Shaping a minibinder against a DUF5615 domain

How do you grip a small greasy patch that is ringed with charges? That is the problem posed by our target, a DUF5615 domain-containing protein from Nitrosopumilales. Two leucines and a proline lie among lysines and acidic residues, and a binder has to cover the hydrocarbon while accommodating the charges around it.

The target sequence: MSDIEFLIDENILGLDRFLDGYEIKYRKIGDPDCPKRGSKDPEVAKFAQKNKLVVLTNDDKLTKQCDLLDVEYLFMDLRDFAKKVNEYSKSH

The starting binder, 72 residues long: SLEEKLMRLREKYRDILEKYGLFYFLIDFADIPGMVERLRRVFSPEDFEVIREAYLEIRAVVREMRREEANQ

Modelled complex:
Amino acid sequence: MSDIEFLIDENILGLDRFLDGYEIKYRKIGDPDCPKRGSKDPEVAKFAQKNKLVVLTNDDKLTKQCDLLDVEYLFMDLRDFAKKVNEYSKSH
Amino acid sequence: SLEEKLMRLREKYRDILEKYGLFYFLIDFADIPGMVERLRRVFSPEDFEVIREAYLEIRAVVREMRREEANQ
């Protein structure tokens, strides 16, 4: 049995408190044993590869680097949220 | 200098490297086995051809830089 552990990318760090409501194992950029805030994408992807972490990110460029390193990820697609903003703007 | 060569390569391939944020990635992972095959898998055929050229040139400079550092 494998326990899946996630790595929260710097741009979506606020996700942590919503994950705390579940039994989800995660680390985040800026934690003591993780890359510091401001770390470049290759360092983040390399760290996730070494520690077998699933990356949580909204950064398209990081997902390409993860693909290149065979690192799994879940991508938060901001285009979906942008559609909601556009719909709101047109309604008001 | 070798750093200057790297910066010239960054400018030569700027469009493709900035499009995907690849400059530092290709430097950090210059010697990963099978990188050309990985690049082919991940990118469109058109982008792959340019990225492959950039990768091979960057790798050559990085290898030379690492050889010079090993002489210290």

At the outset, the binder's helix 2 lays F25 and F29 over the target's P42 and L69, while helix 3 and the following loop gather around the target's L68 and reach D70. The end of helix 1 meets the target's K61 and K64. Every structure and every change in binding here comes from computation, with nothing measured. Each mutant is built on the incumbent, the best design so far, and compared with it. Substitutions are always in the binder.

Mutant 1. With Y20->W, predicted affinity is higher. The tyrosine, in helix 1, rests against the target's K64, and the tryptophan spans both K61 and K64. A lysine has a long hydrocarbon stem, and the broader ring probably covers more of that surface. The binder's F29 loses contact with the target's P42, but this mutant becomes the incumbent.

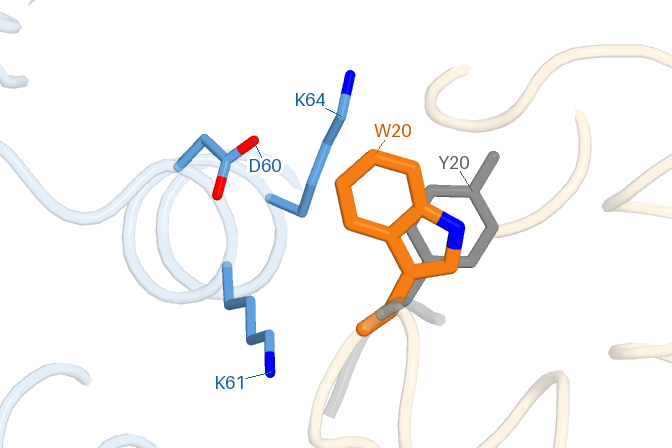
Y20->W beside the target's D60, K61 and K64, with the old side chain gray, the new one orange and target residues blue. Only one of the repeated predictions is pictured each time, with dashes for its possible hydrogen bonds; only those that persist from model to model count as bonds in the text.

Mutant 2. R38->G makes predicted binding much weaker. This helix 3 arginine hydrogen-bonds to the backbone of the target's L68 and forms a salt bridge with D70. Glycine can do neither and may also loosen the helix. No reliable bound arrangement emerges, so we keep the arginine.

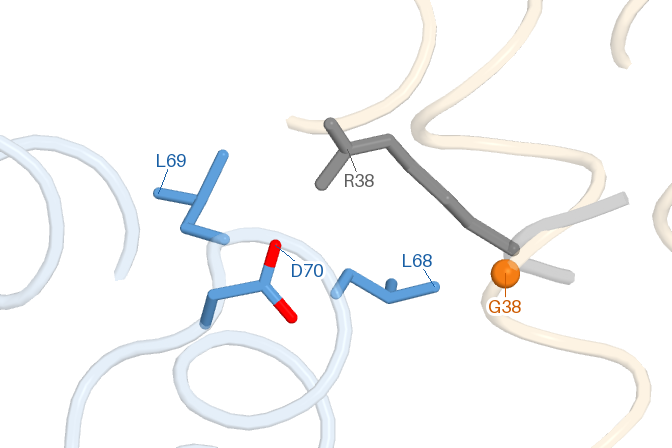
R38->G, overlaid on the incumbent's pose, with the target's L68, L69 and D70.

Mutant 3. R38->E together with R41->Y is predicted to bind far worse. Both arginines reach from helix 3 to the target's D70. Glutamate would face that acid with a like charge, and tyrosine has no charge to offer, though without a trustworthy model of the complex this remains inference. The incumbent stands.

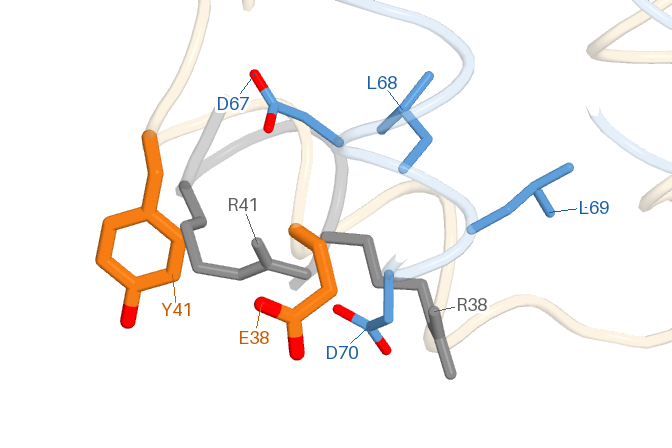
R38->E and R41->Y, overlaid on the incumbent's pose, with the target's D67, L68, L69 and D70.

Mutant 4. For G21->Q with L39->T, predicted affinity is far lower, and neither is kept. The loop glycine hydrogen-bonds through its backbone to the target's Q65, and the helix 3 leucine leans on L68. The mutant cannot be placed with confidence. Glutamine may strain a turn suited to glycine, or threonine may be too small and polar beside the target's leucine.

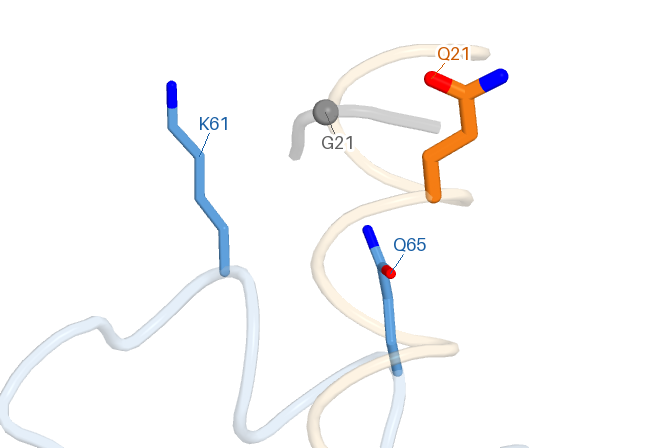
G21->Q, overlaid on the incumbent's pose, with the target's K61 and Q65.

Mutant 5. W20->R and L39->Q give much weaker predicted binding. The ring that lay across the target's K61 and K64 becomes a positive charge beside two lysines, and a nonpolar neighbor of L68 becomes an amide. Either could plausibly hurt, but the binding geometry is too uncertain to say more. We discard both.

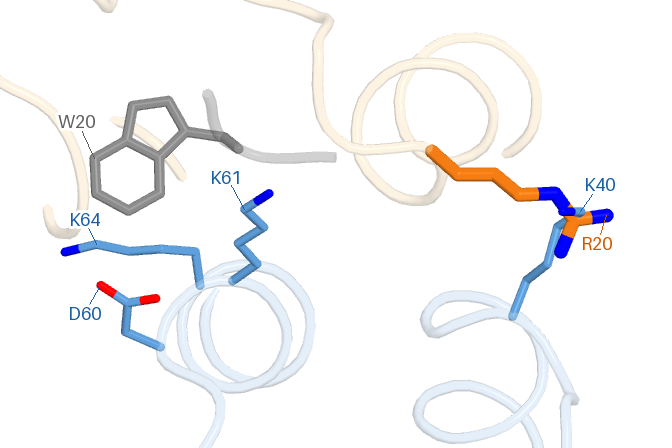
W20->R, overlaid on the incumbent's pose, with the target's K40, D60, K61 and K64.

Mutant 6. Y24->D with L39->I is predicted to bind better. In helix 2, the tyrosine simply lies against the target's K40, whereas aspartate forms a salt bridge with it. Isoleucine only grazes the target's L68, and the backbone of the binder's W20 gains a hydrogen bond to Q65. The new charge pair is an attractive explanation, although the two substitutions are not tested apart. Both enter the incumbent.

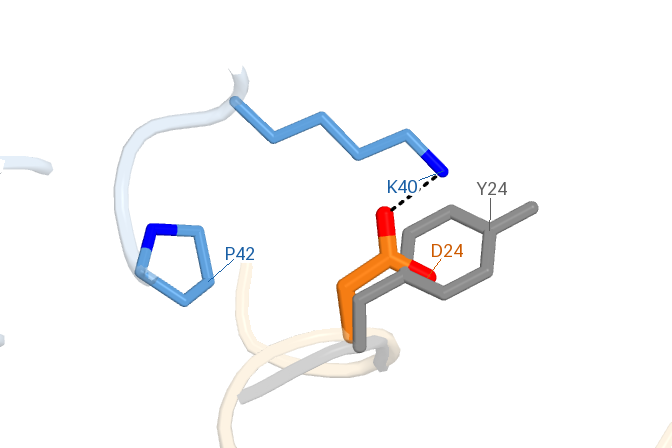
Y24->D beside the target's K40 and P42.

Mutant 7. D28->M leaves predicted affinity essentially unchanged. The aspartate in helix 2 hardly reaches the target's P42, while methionine settles against it. A nonpolar side chain suits a proline ring, yet the added contact brings no clear benefit here, and the incumbent stays.

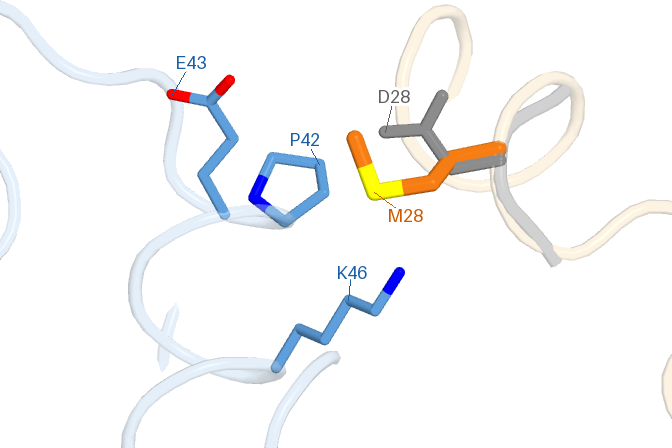
D28->M beside the target's P42, E43 and K46.

Mutant 8. Combine G21->A with M35->Y, and predicted binding is far weaker. Alanine preserves the backbone hydrogen bond to the target's Q65. Tyrosine, in helix 3, skims L68 and L69, where methionine skimmed only L68. These local changes explain little, but the binder's R41 loses its salt bridge to the target's D70, which may account for part of the drop. Neither substitution is retained.

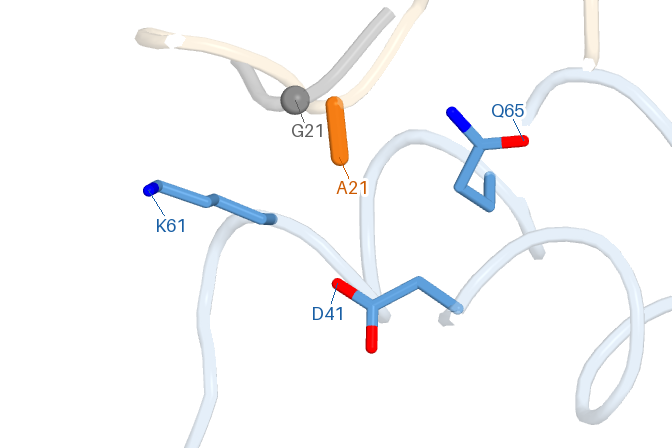
G21->A beside the target's D41, K61 and Q65.

Mutant 9. M35->T plus F43->H lowers predicted affinity sharply. The methionine has only a glancing contact with the target's L68, but the phenylalanine, in the loop after helix 3, presses against both K64 and L68. A smaller, more polar histidine may cover them poorly. With no dependable complex to inspect, we cannot apportion the loss, and the incumbent remains.

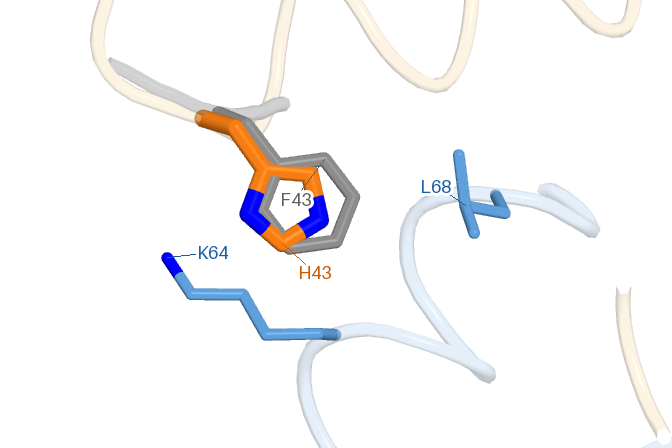
F43->H, overlaid on the incumbent's pose, with the target's K64 and L68.

Mutant 10. With E18->D and D28->M, predicted binding is stronger. Aspartate in helix 1 keeps the backbone hydrogen bond that glutamate made to the target's K61, and methionine again meets P42. Since D28->M alone made little difference, the gain seems to need the shorter acid at 18, by itself or in combination. The contacts do not show why. We carry both forward.

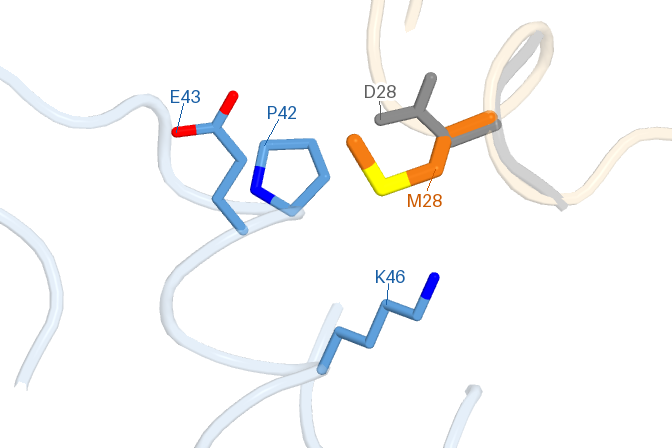
D28->M beside the target's P42, E43 and K46.

Mutant 11. The pair F25->T and R38->Y is predicted to bind much worse. The phenylalanine in helix 2 touches the target's P42, Q65, L68 and L69. Threonine keeps the first two and hydrogen-bonds to Q65, but lets go of both leucines. Tyrosine at 38 gives up the arginine's hydrogen bond and salt bridge, merely brushing L68 and D70. New contacts from the binder's M28 to E43 and F29 to L68 evidently fail to compensate, so the pair is dropped.

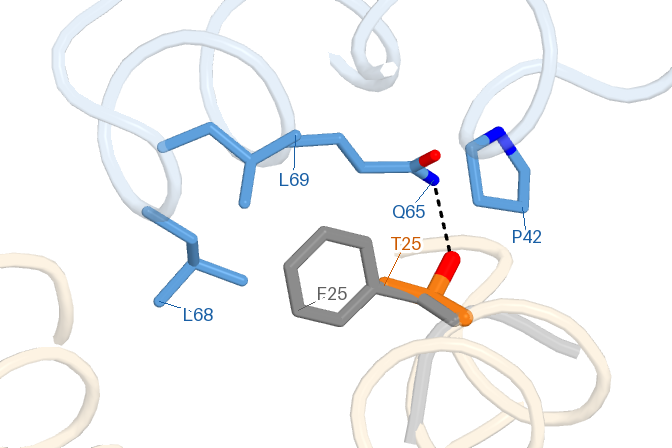
F25->T beside the target's P42, Q65, L68 and L69.

Mutant 12. After D18->S and V42->G, predicted affinity is much lower, with no convincing bound model. Serine could in principle keep the backbone bond to the target's K61, though it removes a negative charge near that lysine. Glycine strips helix 3 of a side chain nestled against the target's K64, D67 and L68, probably leaving a gap. We stay with the incumbent.

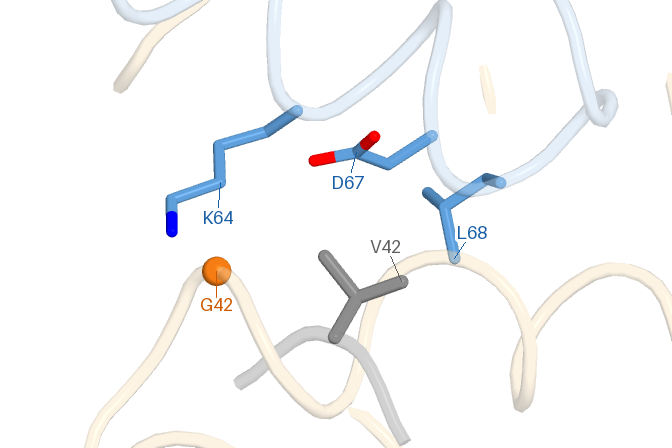
V42->G, overlaid on the incumbent's pose, with the target's K64, D67 and L68.

Mutant 13. D24->L with F25->N weakens predicted binding greatly. Leucine still touches the target's K40 but cannot form the salt bridge. Asparagine, like threonine before it, hydrogen-bonds to Q65 while abandoning L68 and L69. The binder's M28 picks up the target's E43, and W20 loses its backbone bond to Q65. A polar bond looks a poor trade for covering the leucines, though position 25 never changes alone. The incumbent holds.

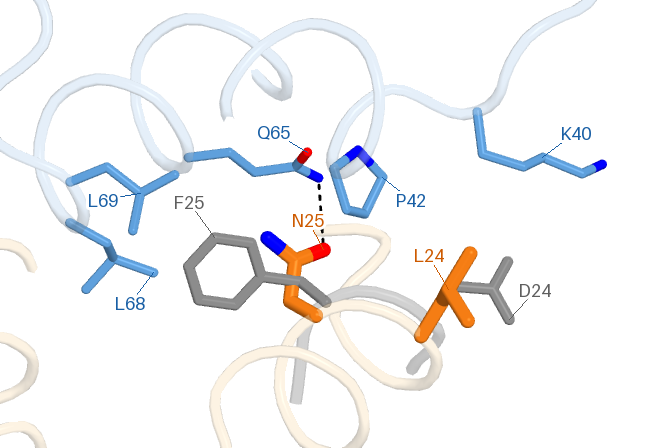
F25->N and D24->L beside the target's K40, P42, Q65, L68 and L69.

Mutant 14. For W20->N and D24->Y, predicted affinity is lower. Asparagine makes only faint contact with the target's K61, K64 and Q65, where tryptophan lay against K64 and bonded to Q65. Tyrosine touches K40 without pairing with its charge. The binder's R41 gains a hydrogen bond to the backbone of the target's D67, while F29 slips off P42. Both lysines appear less well served, and we keep neither substitution.

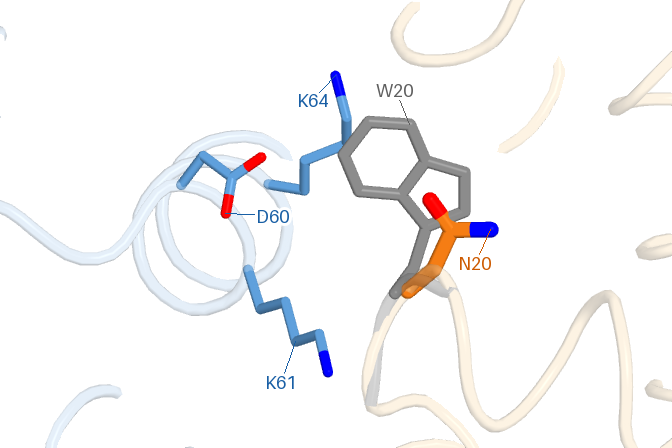
W20->N beside the target's D60, K61 and K64.

Mutant 15. D24->T alongside V42->T is predicted to bind far worse, and its placement on the target is uncertain. The first substitution removes the charge that pairs with the target's K40. The second keeps valine's shape but puts a hydroxyl near L68, where it may find no partner. Both are set aside.

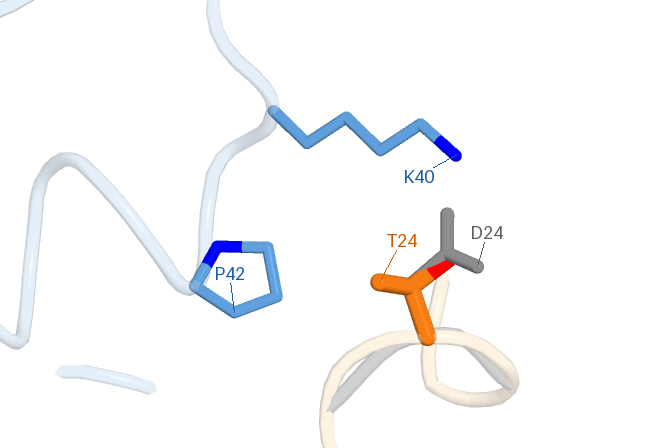
D24->T, overlaid on the incumbent's pose, with the target's K40 and P42.

Mutant 16. With I39->V and R41->Y, predicted binding is much weaker. Isoleucine has just a slight contact with the target's L68, whereas arginine supplies a salt bridge to D70. That makes the arginine the likelier loss, but no credible complex emerges, and valine could also disturb the binder's own packing. The incumbent is unchanged.

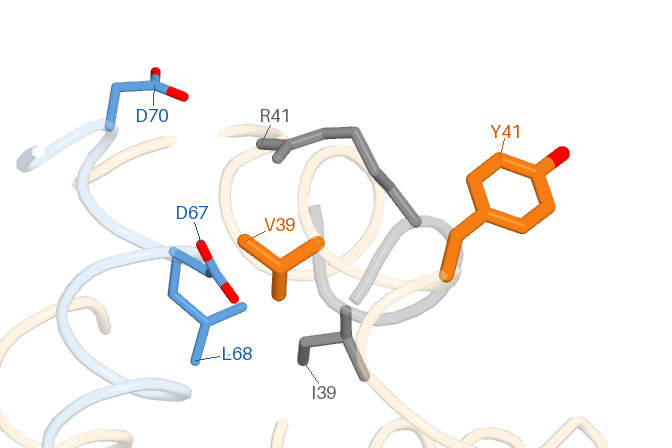
R41->Y and I39->V, overlaid on the incumbent's pose, with the target's D67, L68 and D70.

Mutant 17. F29->I and R41->S bring a far lower predicted affinity. The helix 2 phenylalanine spans the target's P42, K46 and L69, a reach isoleucine may lack, and serine cannot replace the salt bridge to D70. The models settle on no reliable pose, so either or both may be responsible. Neither goes forward.

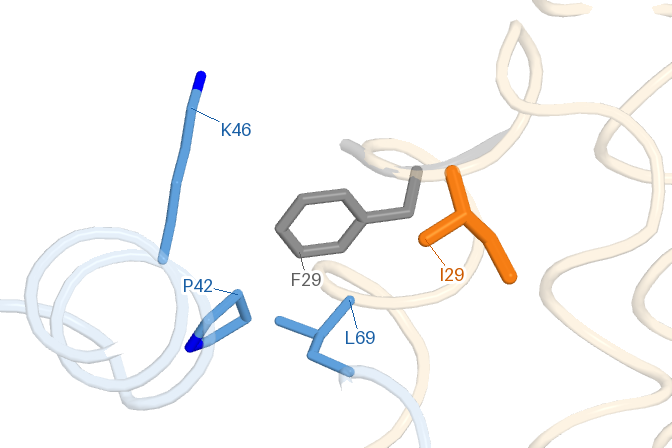
F29->I, overlaid on the incumbent's pose, with the target's P42, K46 and L69.

Mutant 18. I32->V is predicted to bind about as well as the incumbent. This loop isoleucine just brushes the target's L69, and valine makes no consistent contact with the target. So marginal a contact seems to matter little, and the isoleucine stays.

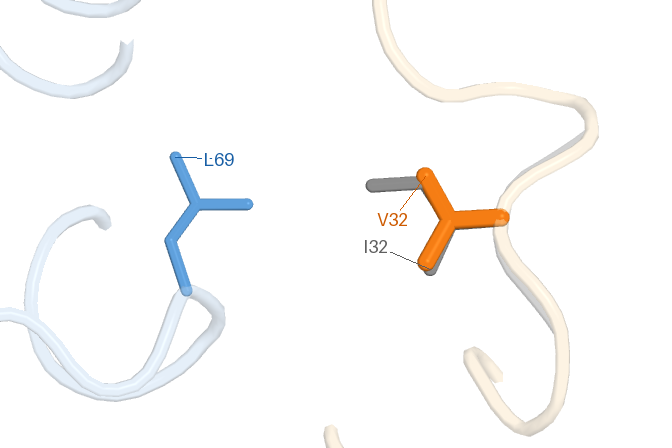
I32->V beside the target's L69.

The best design overall is mutant 10, which carries E18->D, Y20->W, Y24->D, D28->M and L39->I. Its modelled interface is a confident one, and its predicted binding is far stronger than that of the starting design.

The final sequence: SLEEKLMRLREKYRDILDKWGLFDFLIMFADIPGMVERIRRVFSPEDFEVIREAYLEIRAVVREMRREEANQ

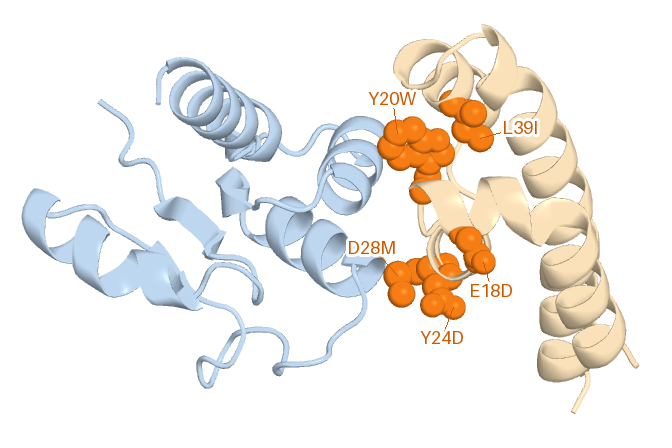
The whole final complex, with the target pale blue, the binder pale orange and side chains that differ from the start as orange spheres.

So what does this target want? The predictions favor nonpolar cover for its P42, L68 and L69, supplied by the binder's aromatic F25, F29 and F43 and compact V42. Around that center, they favor side chains matched to the charges: arginines at binder positions 38 and 41 for the target's D70, an aspartate at 24 for K40, and a broad ring at 20 along K64. The backbones of the binder's D18, W20 and G21 add hydrogen bonds to the target's K61 and Q65. Methionine at 28 fits against P42 but offers little alone, and position 32 tolerates a small trim.

The evidence for W20 and R38 is the most direct, since each comes from a single substitution, while most of the rest comes from pairs. With that caution, the predictions argue against removing the positive charges facing D70, giving up the acid beside K40, replacing the loop glycine, or putting small or polar side chains over the target's leucines, even in exchange for a new hydrogen bond.